# Mutations in a minibinder against methylated-DNA--protein-cysteine methyltransferase

The target is methylated-DNA--protein-cysteine methyltransferase from Actinomycetes.

Target sequence: MGVSTTHETSDVSRRYRSVPTPVDDVLLLAEGEWLIGLYFANHRIPESEWGSLAGDDDPVLSPAVAQLDEYFAGLRQDFDLPLLPRGGALAESIWRLLLDIPYGTTTSYGAIATQLGDRSLAQQVGQAVGRNPIAIIIPCHRVIGADGSLTGFGGGLERKRILLGLEEPSAEDAGRLF

Starting binder sequence: PSFRERARRLFENVARFVRIAVKPGDAEGFLKWFAYLGRRVLELAAEELPPEQYEEAREAFEELLEELVEEYRRASQ

A model of the two together, with the target as the first chain:
């Protein structure tokens, strides 16, 4: 008695990949059939929570790496991955709203709070944006201050600026092969 | 625009992004990431496009890469 059994299934099924990108090395985490994490190098996720190193044919992480490469190459604007961001109910509601922000556009913390039905939630929106467990794919970098200021991004303000710069050209101006 | 022009613009946009993402003055880092991302584009093109369009994309990439290498050579003099 005393050993927690609540860890066994998630620990067994959890996998990771660490991949370099032009904006940072990233840690990708999957559990079961779900992508549960994308973190920049400044993360504080203990290695004991990473699970096993995924092979090249992982059904979640291999597509995630491929789609991330396509995103940085300007070929992909939307991700098609099975996401399971974990948090409290409010944070999860906020992350769902972030998924609706179109590529190459931005919105404000206050606008998200208004969509939740309560403008006084702007601070909580900021906290959820900063604690987004699946960076880039849940596009928290697209939320900015009402005055245009870059705040509240967990990967740092420089990475937020770079990601917004990637998305700046319209699809018509960026060139297309497909 | 022609397919060749669209391909050239795509690789120019990759170069634009990589220049923003890497540190100023890091020619080696810039060329590494540009080549990596460009080759990932070409891998997808080889799977998805007719051979003639793949070759046009490949030529657009190689032309831009050569221009960028030469640009850095001149700047380092």
């Amino acid at each position: 008695m005393g050993v927690s059994t609540t860890h066994e299934t998630s620990d067994v099924s959890r996998r990771y990949r660490s991949v370099p990108t032009p904006v940072d090395d990233v840690l990708l985490l999957a559990e079961g059939e779900w992508l549960i994490g994308l973190y920049f190098a400044n993360h504080r996720i203990p290695e004991s929570e990473w699970g096993s190193l995924a092979g090249d044919d992982d059904p979640v992480l291999s597509p995630a790496v491929a789609q991330l490469d396509e995103y940085f190459a300007g070929l992909r604007q939307d991700f098609d991955l099975p996401l399971l961001p974990r948090g409290g109910a409010l944070a999860e509601s906020i992350w769902r709203l972030l998924l609706d922000i179109p590529y190459g556009t931005t919105t404000s913390y206050g606008a998200i709070a208004t969509q939740l039905g309560d403008r006084s939630l702007a601070q909580q929106v900021g906290q959820a944006v900063g604690r987004n467990p699946i960076a880039i794919i849940i596009p928290c970098h697209r939320v900015i201050g009402a005055d245009g200021s870059l705040t509240g991004f967990g990967g740092g303000l420089e990475r937020k600026r770079i990601l917004l710069g990637l998305e700046e050209p319209s699809a018509e101006d960026a060139g297309r092969l497909f | 625009p022609s397919f060749r022009e669209r391909a050239r613009r795509l690789f120019e946009n990759v170069a634009r992004f990589v220049r923003i993402a890497v540190k100023p003055g890091d020619a080696e880092g810039f060329l590494k990431w540009f080549a990596y991302l460009g080759r990932r584009v070409l891998e997808l093109a080889a799977e998805e496009l007719p051979p003639e369009q793949y070759e046009e994309a490949r030529e657009a990439f190689e032309e831009l890469l050569e221009e960028l290498v030469e640009e850095y050579r001149r700047a380092s003099q």

All structures and outcomes described here are computed, not measured by experiment.

## The first helix and the contacts around the target's tail

Trial 1 mutates the starting binder, which is the initial template, from alanine 7 to tyrosine, arginine 16 to isoleucine and leucine 49 to isoleucine. The variant underperforms by a wide margin in silico. Isoleucine cannot replace the hydrogen bonds from Arg16 to the target backbone at Gly165 and Leu166. Ile49 loses the target's Phe178, Tyr7 finds no lasting partner, and the binder shifts. Any of these mutations could contribute.

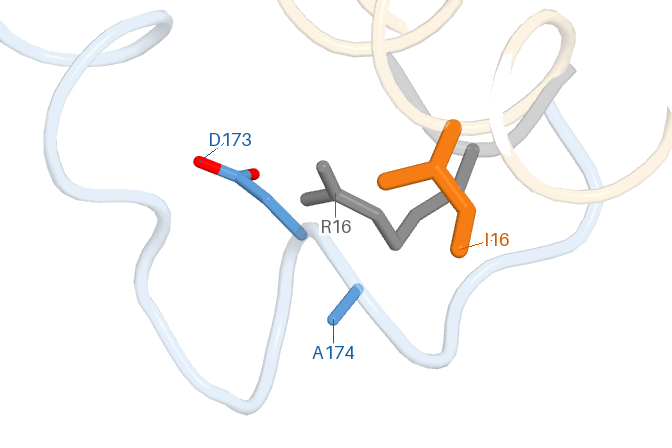
Arginine 16 (gray) to isoleucine (orange) near target Asp173 and Ala174 (blue), with the old binder laid onto the new pose. Throughout, dashed lines are the polar contacts of just the one model drawn; the text follows the consensus of the predictions, so the two can differ.

Trial 2 combines valine 22 to threonine, leucine 44 to isoleucine and leucine 49 to glycine. Predicted binding is essentially unchanged, and the template stays. Binder positions 44, 48 and 49 give up the target's Phe178, and Ile44 meets target Glu70 instead. The binder's Phe3 and Ala45 now reach Phe178, which may offset the loss. Position 22 has no stable partner in either design.

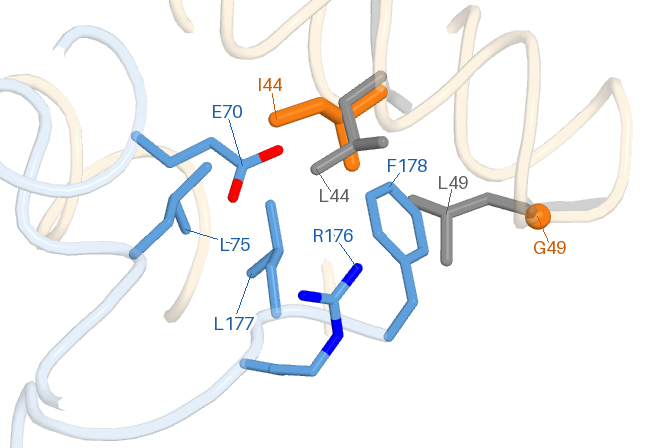
Leucine 44 to isoleucine and leucine 49 to glycine, with target Glu70, Leu75 and Phe178.

Trial 3, glutamate 48 to aspartate, is predicted to bind more weakly. Aspartate keeps the charge but is one methylene shorter, and it only grazes the target's Phe178, against which Glu48 rests. Binder Arg16 also loses its hydrogen bonds to the target backbone, so the cost may extend beyond the shortened reach.

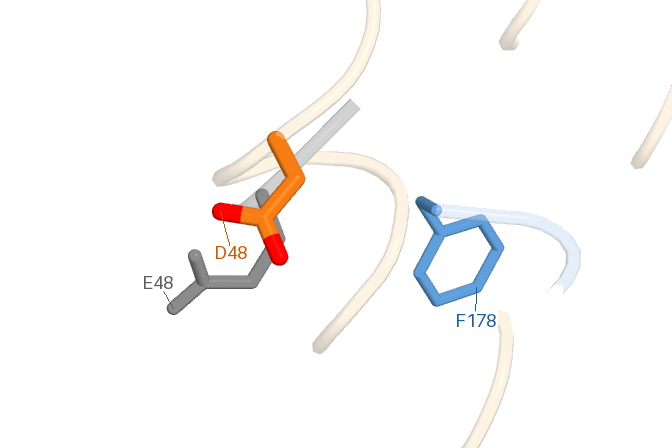
Glutamate 48 to aspartate beside target Phe178.

Trial 4 changes arginine 16 to glutamine, leucine 44 to valine and glutamate 48 to tryptophan, and the design underperforms badly in silico. Val44 and Trp48 both keep the target's Phe178, whereas the shorter, neutral Gln16 loses target Gly165, Leu166 and Pro169. Position 16 is therefore a plausible cause, although it is not tested alone.

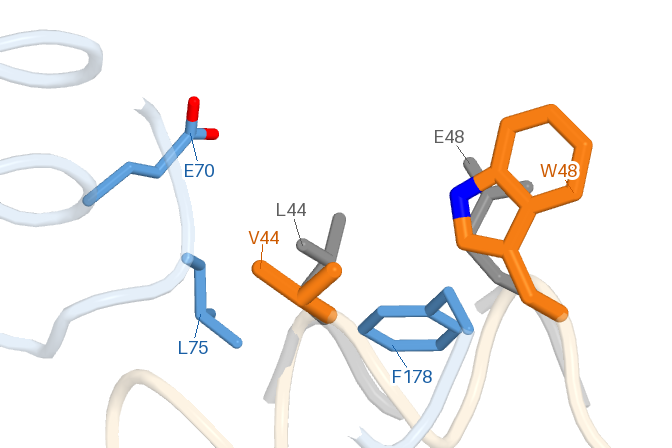
Leucine 44 to valine and glutamate 48 to tryptophan, with target Glu70, Leu75 and Phe178.

## The surface around target Pro22, Asp69 and Phe72

Trial 5 introduces alanine 21 to leucine, leucine 37 to lysine and leucine 44 to valine. The variant is predicted to bind far more weakly. It cannot be placed reliably on the target, so its contacts are unknown. In the template, Leu37 lies against target Phe72 and Ala21 against target Pro22. A charge at the first hydrophobic site and extra bulk at the second could each be disruptive.

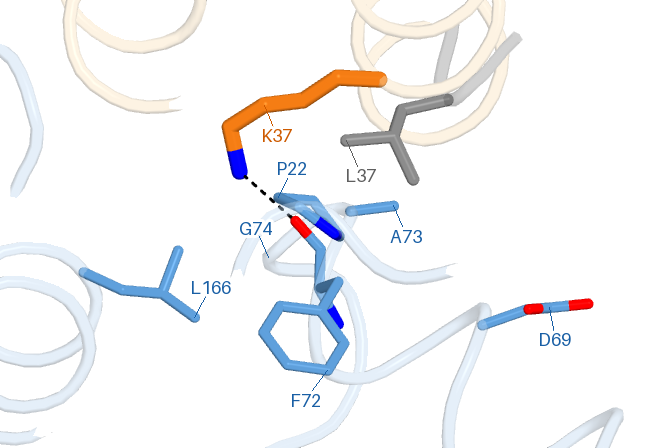
Leucine 37 to lysine, with target Asp69, Phe72 and Ala73.

With alanine 21 to leucine, tryptophan 33 to glutamate and arginine 40 to lysine, trial 6 greatly underperforms the template in silico. Its binding geometry is also uncertain. The template's Trp33 covers target Pro20, Thr21 and Pro22, a surface probably better suited to a broad ring than to a carboxylate. Lysine keeps the charge with which Arg40 pairs with target Asp69, but whether that salt bridge survives is unknown.

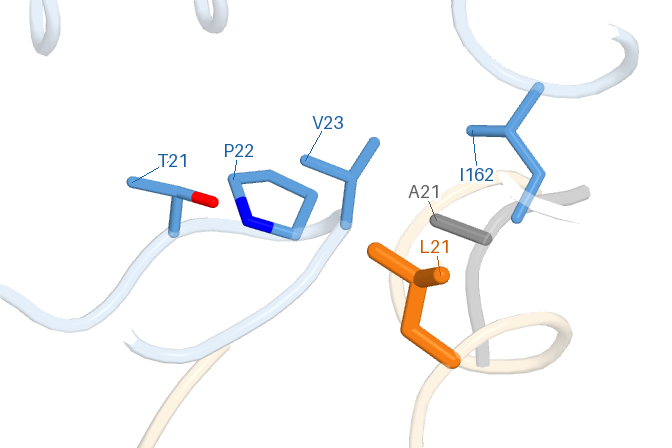
Alanine 21 to leucine, with target Thr21, Pro22, Val23 and Ile162.

## The binding face of the first helix

In trial 7, alanine 7 to aspartate weakens predicted binding. Ala7 sits just within reach of the target's Leu177, while Asp7 makes no lasting contact. The binder shifts, and its Phe3 and Leu10 both lose Leu177. Tyrosine accompanies a similar shift in trial 1, suggesting that this position accommodates neither charge nor bulk easily.

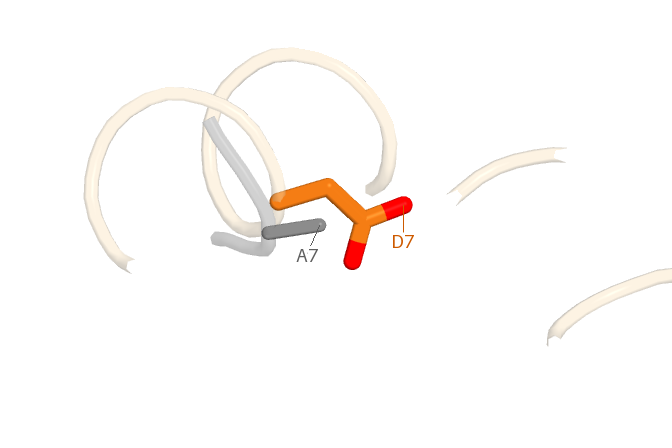
Alanine 7 to aspartate, with the old binder laid onto the new pose.

Trial 8 mutates arginine 6 to histidine, asparagine 13 to glutamate and tyrosine 36 to leucine. Much weaker binding is predicted, and no dependable arrangement of the complex emerges. In the template, Arg6 hydrogen-bonds to the backbone of target Arg176, Asn13 touches target Ala174, and Tyr36 hydrogen-bonds to target Asp69. Histidine has less reach, glutamate adds a charge and leucine lacks a hydroxyl, but their effects cannot be separated.

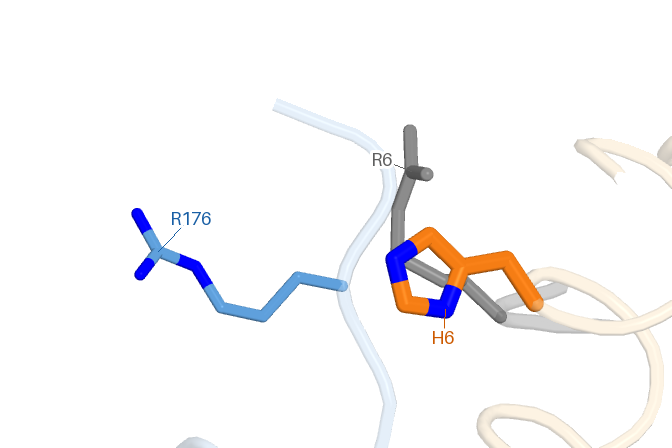
Arginine 6 to histidine near target Arg176, with the variant laid onto the earlier design's pose.

Trial 9, leucine 10 to histidine, outperforms the template in silico and replaces it. Leu10 makes only packing contacts, with target Leu75, Gly175 and Leu177. His10 lies against target Gly74, Leu75 and Leu177 and adds a hydrogen bond to the backbone of Ala73. Its compact polar ring probably suits a site where exposed backbone adjoins hydrophobic side chains. Elsewhere, binder Asn13 gains a hydrogen bond to target Asp173, while binder Arg16 loses its bond to target Leu166.

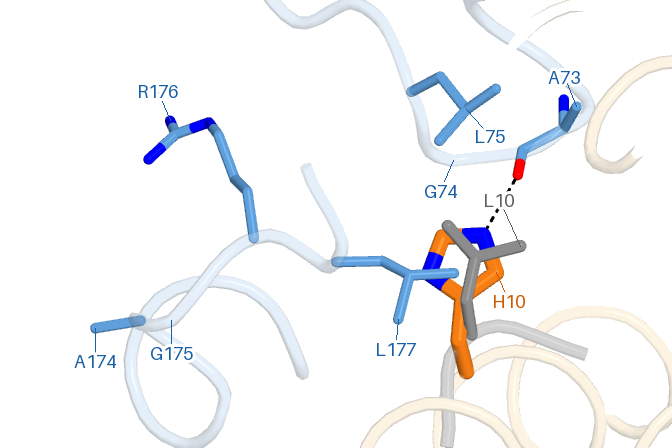
Leucine 10 to histidine among target Ala73, Gly74, Leu75 and Leu177.

Trial 10 changes phenylalanine 3 to leucine, arginine 6 to lysine and arginine 16 to leucine in the His10 template. The result is predicted to bind far more weakly, and its placement is unreliable. The original side chains meet target Leu177, the Arg176 backbone and Pro169, respectively. Each replacement is smaller and may fall short of its partner, though the new contacts are unknown.

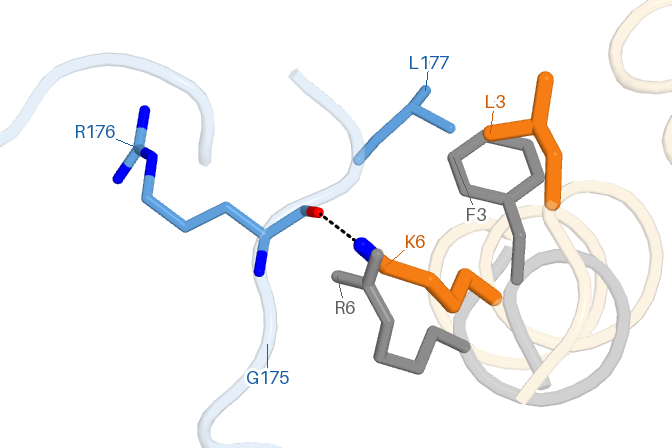
Arginine 6 to lysine and phenylalanine 3 to leucine, with target Gly175, Arg176 and Leu177.

Trial 11 combines arginine 16 to glutamine, phenylalanine 17 to asparagine and leucine 49 to alanine, and it underperforms heavily in silico. Phe17 fills a hydrophobic pocket formed by target Pro22, Val23, Phe72, Ile162 and Leu166. The small, polar Asn17 retains only Leu166. Gln16 loses target Pro169, while Ala49 still reaches target Phe178. The vacated pocket is a likely source of the decline.

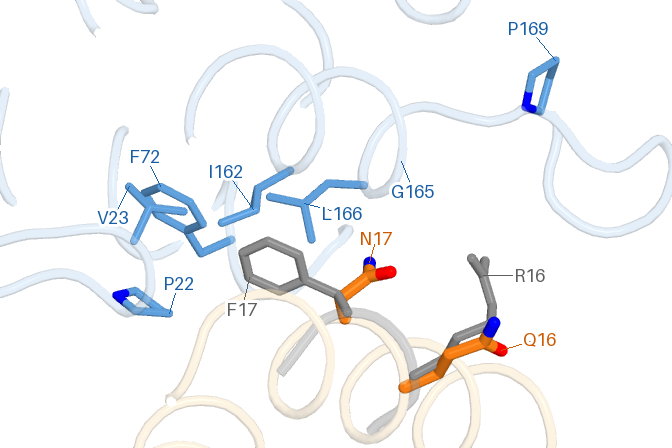
Phenylalanine 17 to asparagine and arginine 16 to glutamine, with target Pro22, Phe72, Ile162, Leu166 and Pro169.

Trial 12 changes only phenylalanine 17 to histidine. Predicted binding falls sharply. His17 hydrogen-bonds to the backbone of target Phe72 but, of the pocket's side chains, stays against Leu166 alone. The residue that helps at position 10 thus hurts here, probably because a hydrogen bond cannot repay the loss of hydrophobic packing.

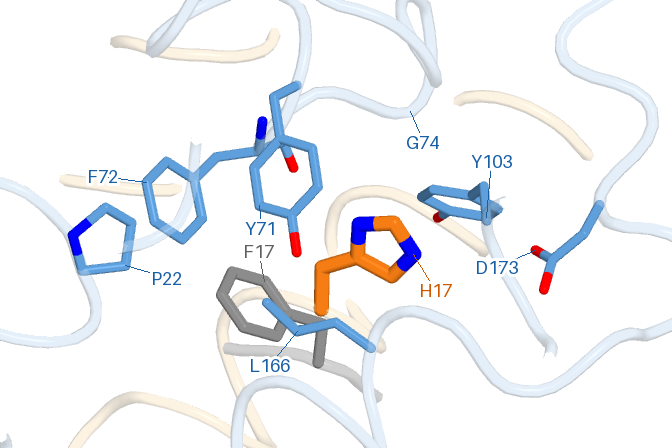
Phenylalanine 17 to histidine, with target Pro22, Phe72 and Leu166.

Histidine 10 to tryptophan, in trial 13, greatly underperforms in silico. Trp10 keeps target Leu177 but loses Gly74, Leu75 and the hydrogen bond to Ala73. The binder's Phe3 and Arg6 also lose their hold on target Leu177 and Arg176. The larger ring apparently cannot sit where histidine does, and may disturb its neighbours.

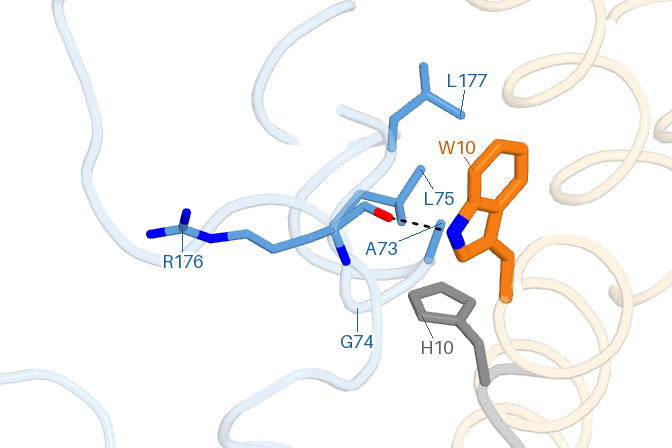
Histidine 10 to tryptophan, with target Ala73, Gly74, Leu75, Arg176 and Leu177.

## The second helix and the rim of the hydrophobic pocket

Trial 14 brings together valine 18 to leucine, leucine 44 to arginine and proline 51 to arginine. The variant is predicted to bind more tightly and becomes the template. Leu18 reaches target Pro22, which the shorter valine does not. Arg44 keeps target Leu75 and Phe178, presumably through its aliphatic stem, but no longer touches Glu70. Position 51, in the third helix, stays out of contact. Binder His10 loses target Leu75 but gains a hydrogen bond to the Leu177 backbone. No single mutation can be credited.

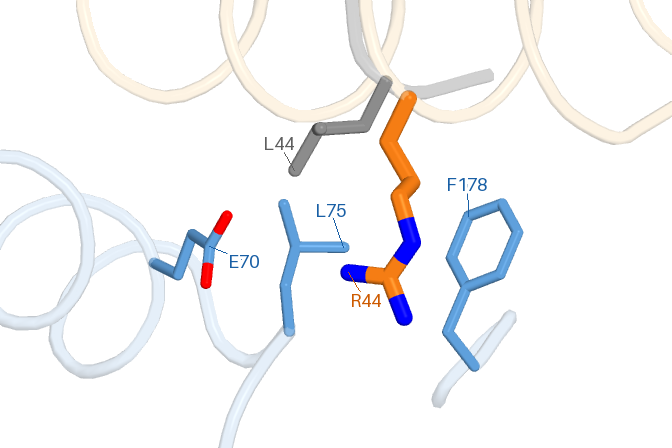
Leucine 44 to arginine, with target Glu70, Leu75 and Phe178.

Trial 15 mutates isoleucine 20 to methionine, arginine 40 to leucine and alanine 60 to valine. It outperforms the template in silico, and all three mutations are carried forward. The longer Met20 keeps target Ile162 and adds Gly165. Leu40 gives up the salt bridge to target Asp69 but still rests against that residue and adds Ala73. Val60 has no target partner. The extra packing may outweigh the lost ion pair, although the contributions are not isolated.

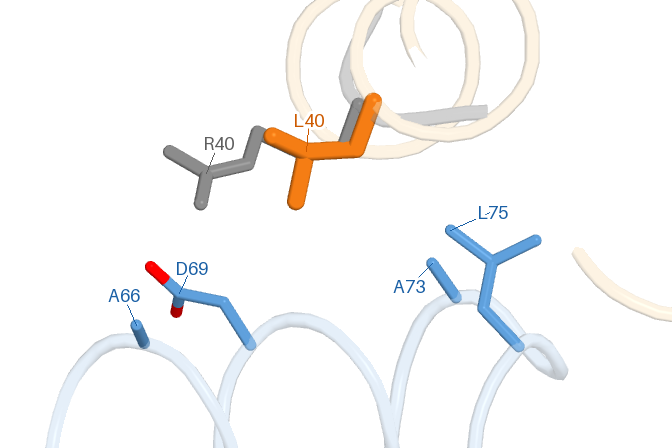
Arginine 40 to leucine, with target Ala66, Asp69, Ala73 and Leu75.

In trial 16, arginine 9 to tyrosine performs about as well as the template in silico and is not retained. Tyr9 keeps the contact with target Gly175 and adds Ala174. The similar result for such different side chains suggests that this position is fairly tolerant.

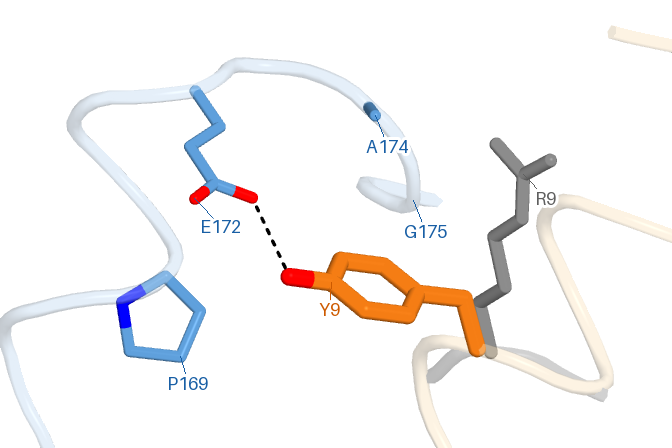
Arginine 9 to tyrosine, with target Pro169, Glu172, Ala174 and Gly175.

Trial 17 changes alanine 21 to leucine, tryptophan 33 to methionine and tyrosine 36 to glycine. The design is predicted to bind much more weakly. Leu21 extends beyond target Pro22 to Val23 and Ile162, but Met33 only brushes Pro22 and Gly36 loses target Asp69. Removing both aromatic side chains probably matters, and glycine may destabilize the helix. Leu21 could also contribute, since every variant carrying it fares poorly.

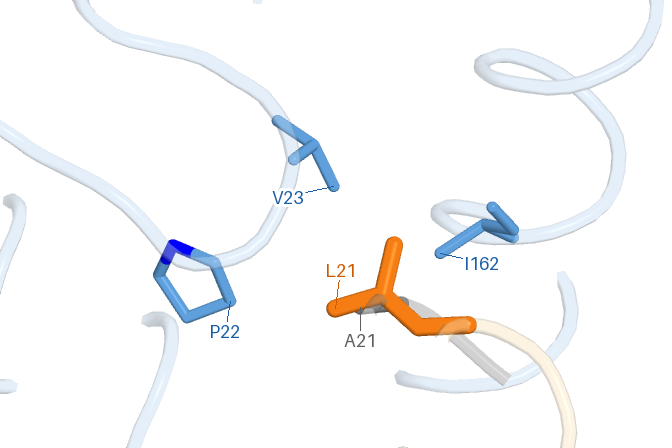
Alanine 21 to leucine, with target Pro22, Val23 and Ile162.

Trial 18, valine 22 to isoleucine, leaves predicted binding about level, so the template stands. Either side chain at this binder loop position only skims the target's Pro22, and the added methylene finds no new partner.

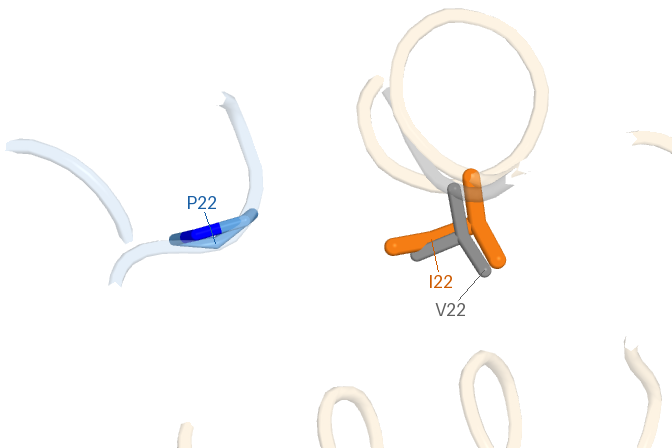
Binder valine 22 to isoleucine beside target Pro22.

## The complete interface

The best design is that of trial 15, which far outperforms the starting binder in silico. It differs from the start by His10, Leu18, Met20, Leu40, Arg44, Arg51 and Val60, and its interface is predicted with confidence.

Final binder sequence: PSFRERARRHFENVARFLRMAVKPGDAEGFLKWFAYLGRLVLERAAEELPREQYEEAREVFEELLEELVEEYRRASQ

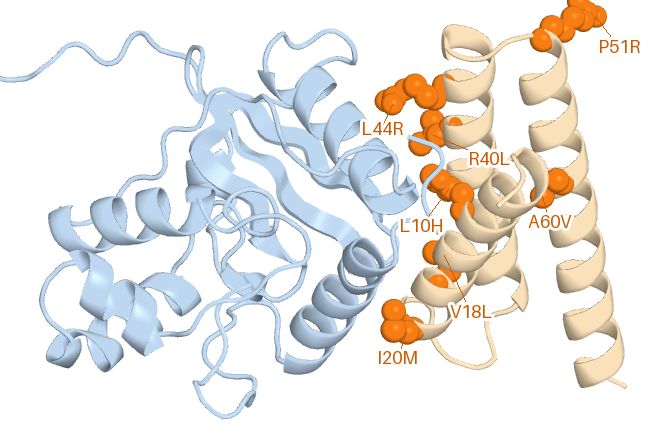
The final complex, with the target in pale blue, the binder in pale orange and the side chains that differ from the start as orange spheres.

The predictions favor a binder with phenylalanine at position 17, filling the target pocket of Pro22, Val23, Phe72, Ile162 and Leu166, and histidine at position 10, hydrogen-bonding to the target backbone at Ala73 and Leu177. Single mutations support both choices, as well as a small alanine at 7 and a glutamate at 48 long enough to reach target Phe178.

Evidence from combined mutations is less direct. It favors binder Trp33 and Leu18 around target Pro22, Tyr36 bonded to target Asp69, Met20 beside target Ile162, and nonpolar Leu37 and Leu40 along the target helix from Asp69 to Ala73. A long side chain such as arginine fits at binder position 44, against target Leu75 and Phe178.

The predictions disfavor a polar residue at binder position 17, tryptophan at 10, and aspartate at 7 or 48. Combinations that replace Arg16, enlarge Ala21, put a charge at 37 or remove the rings at 33 and 36 also fare poorly, whereas the changes tried at 9 and 22 make little difference.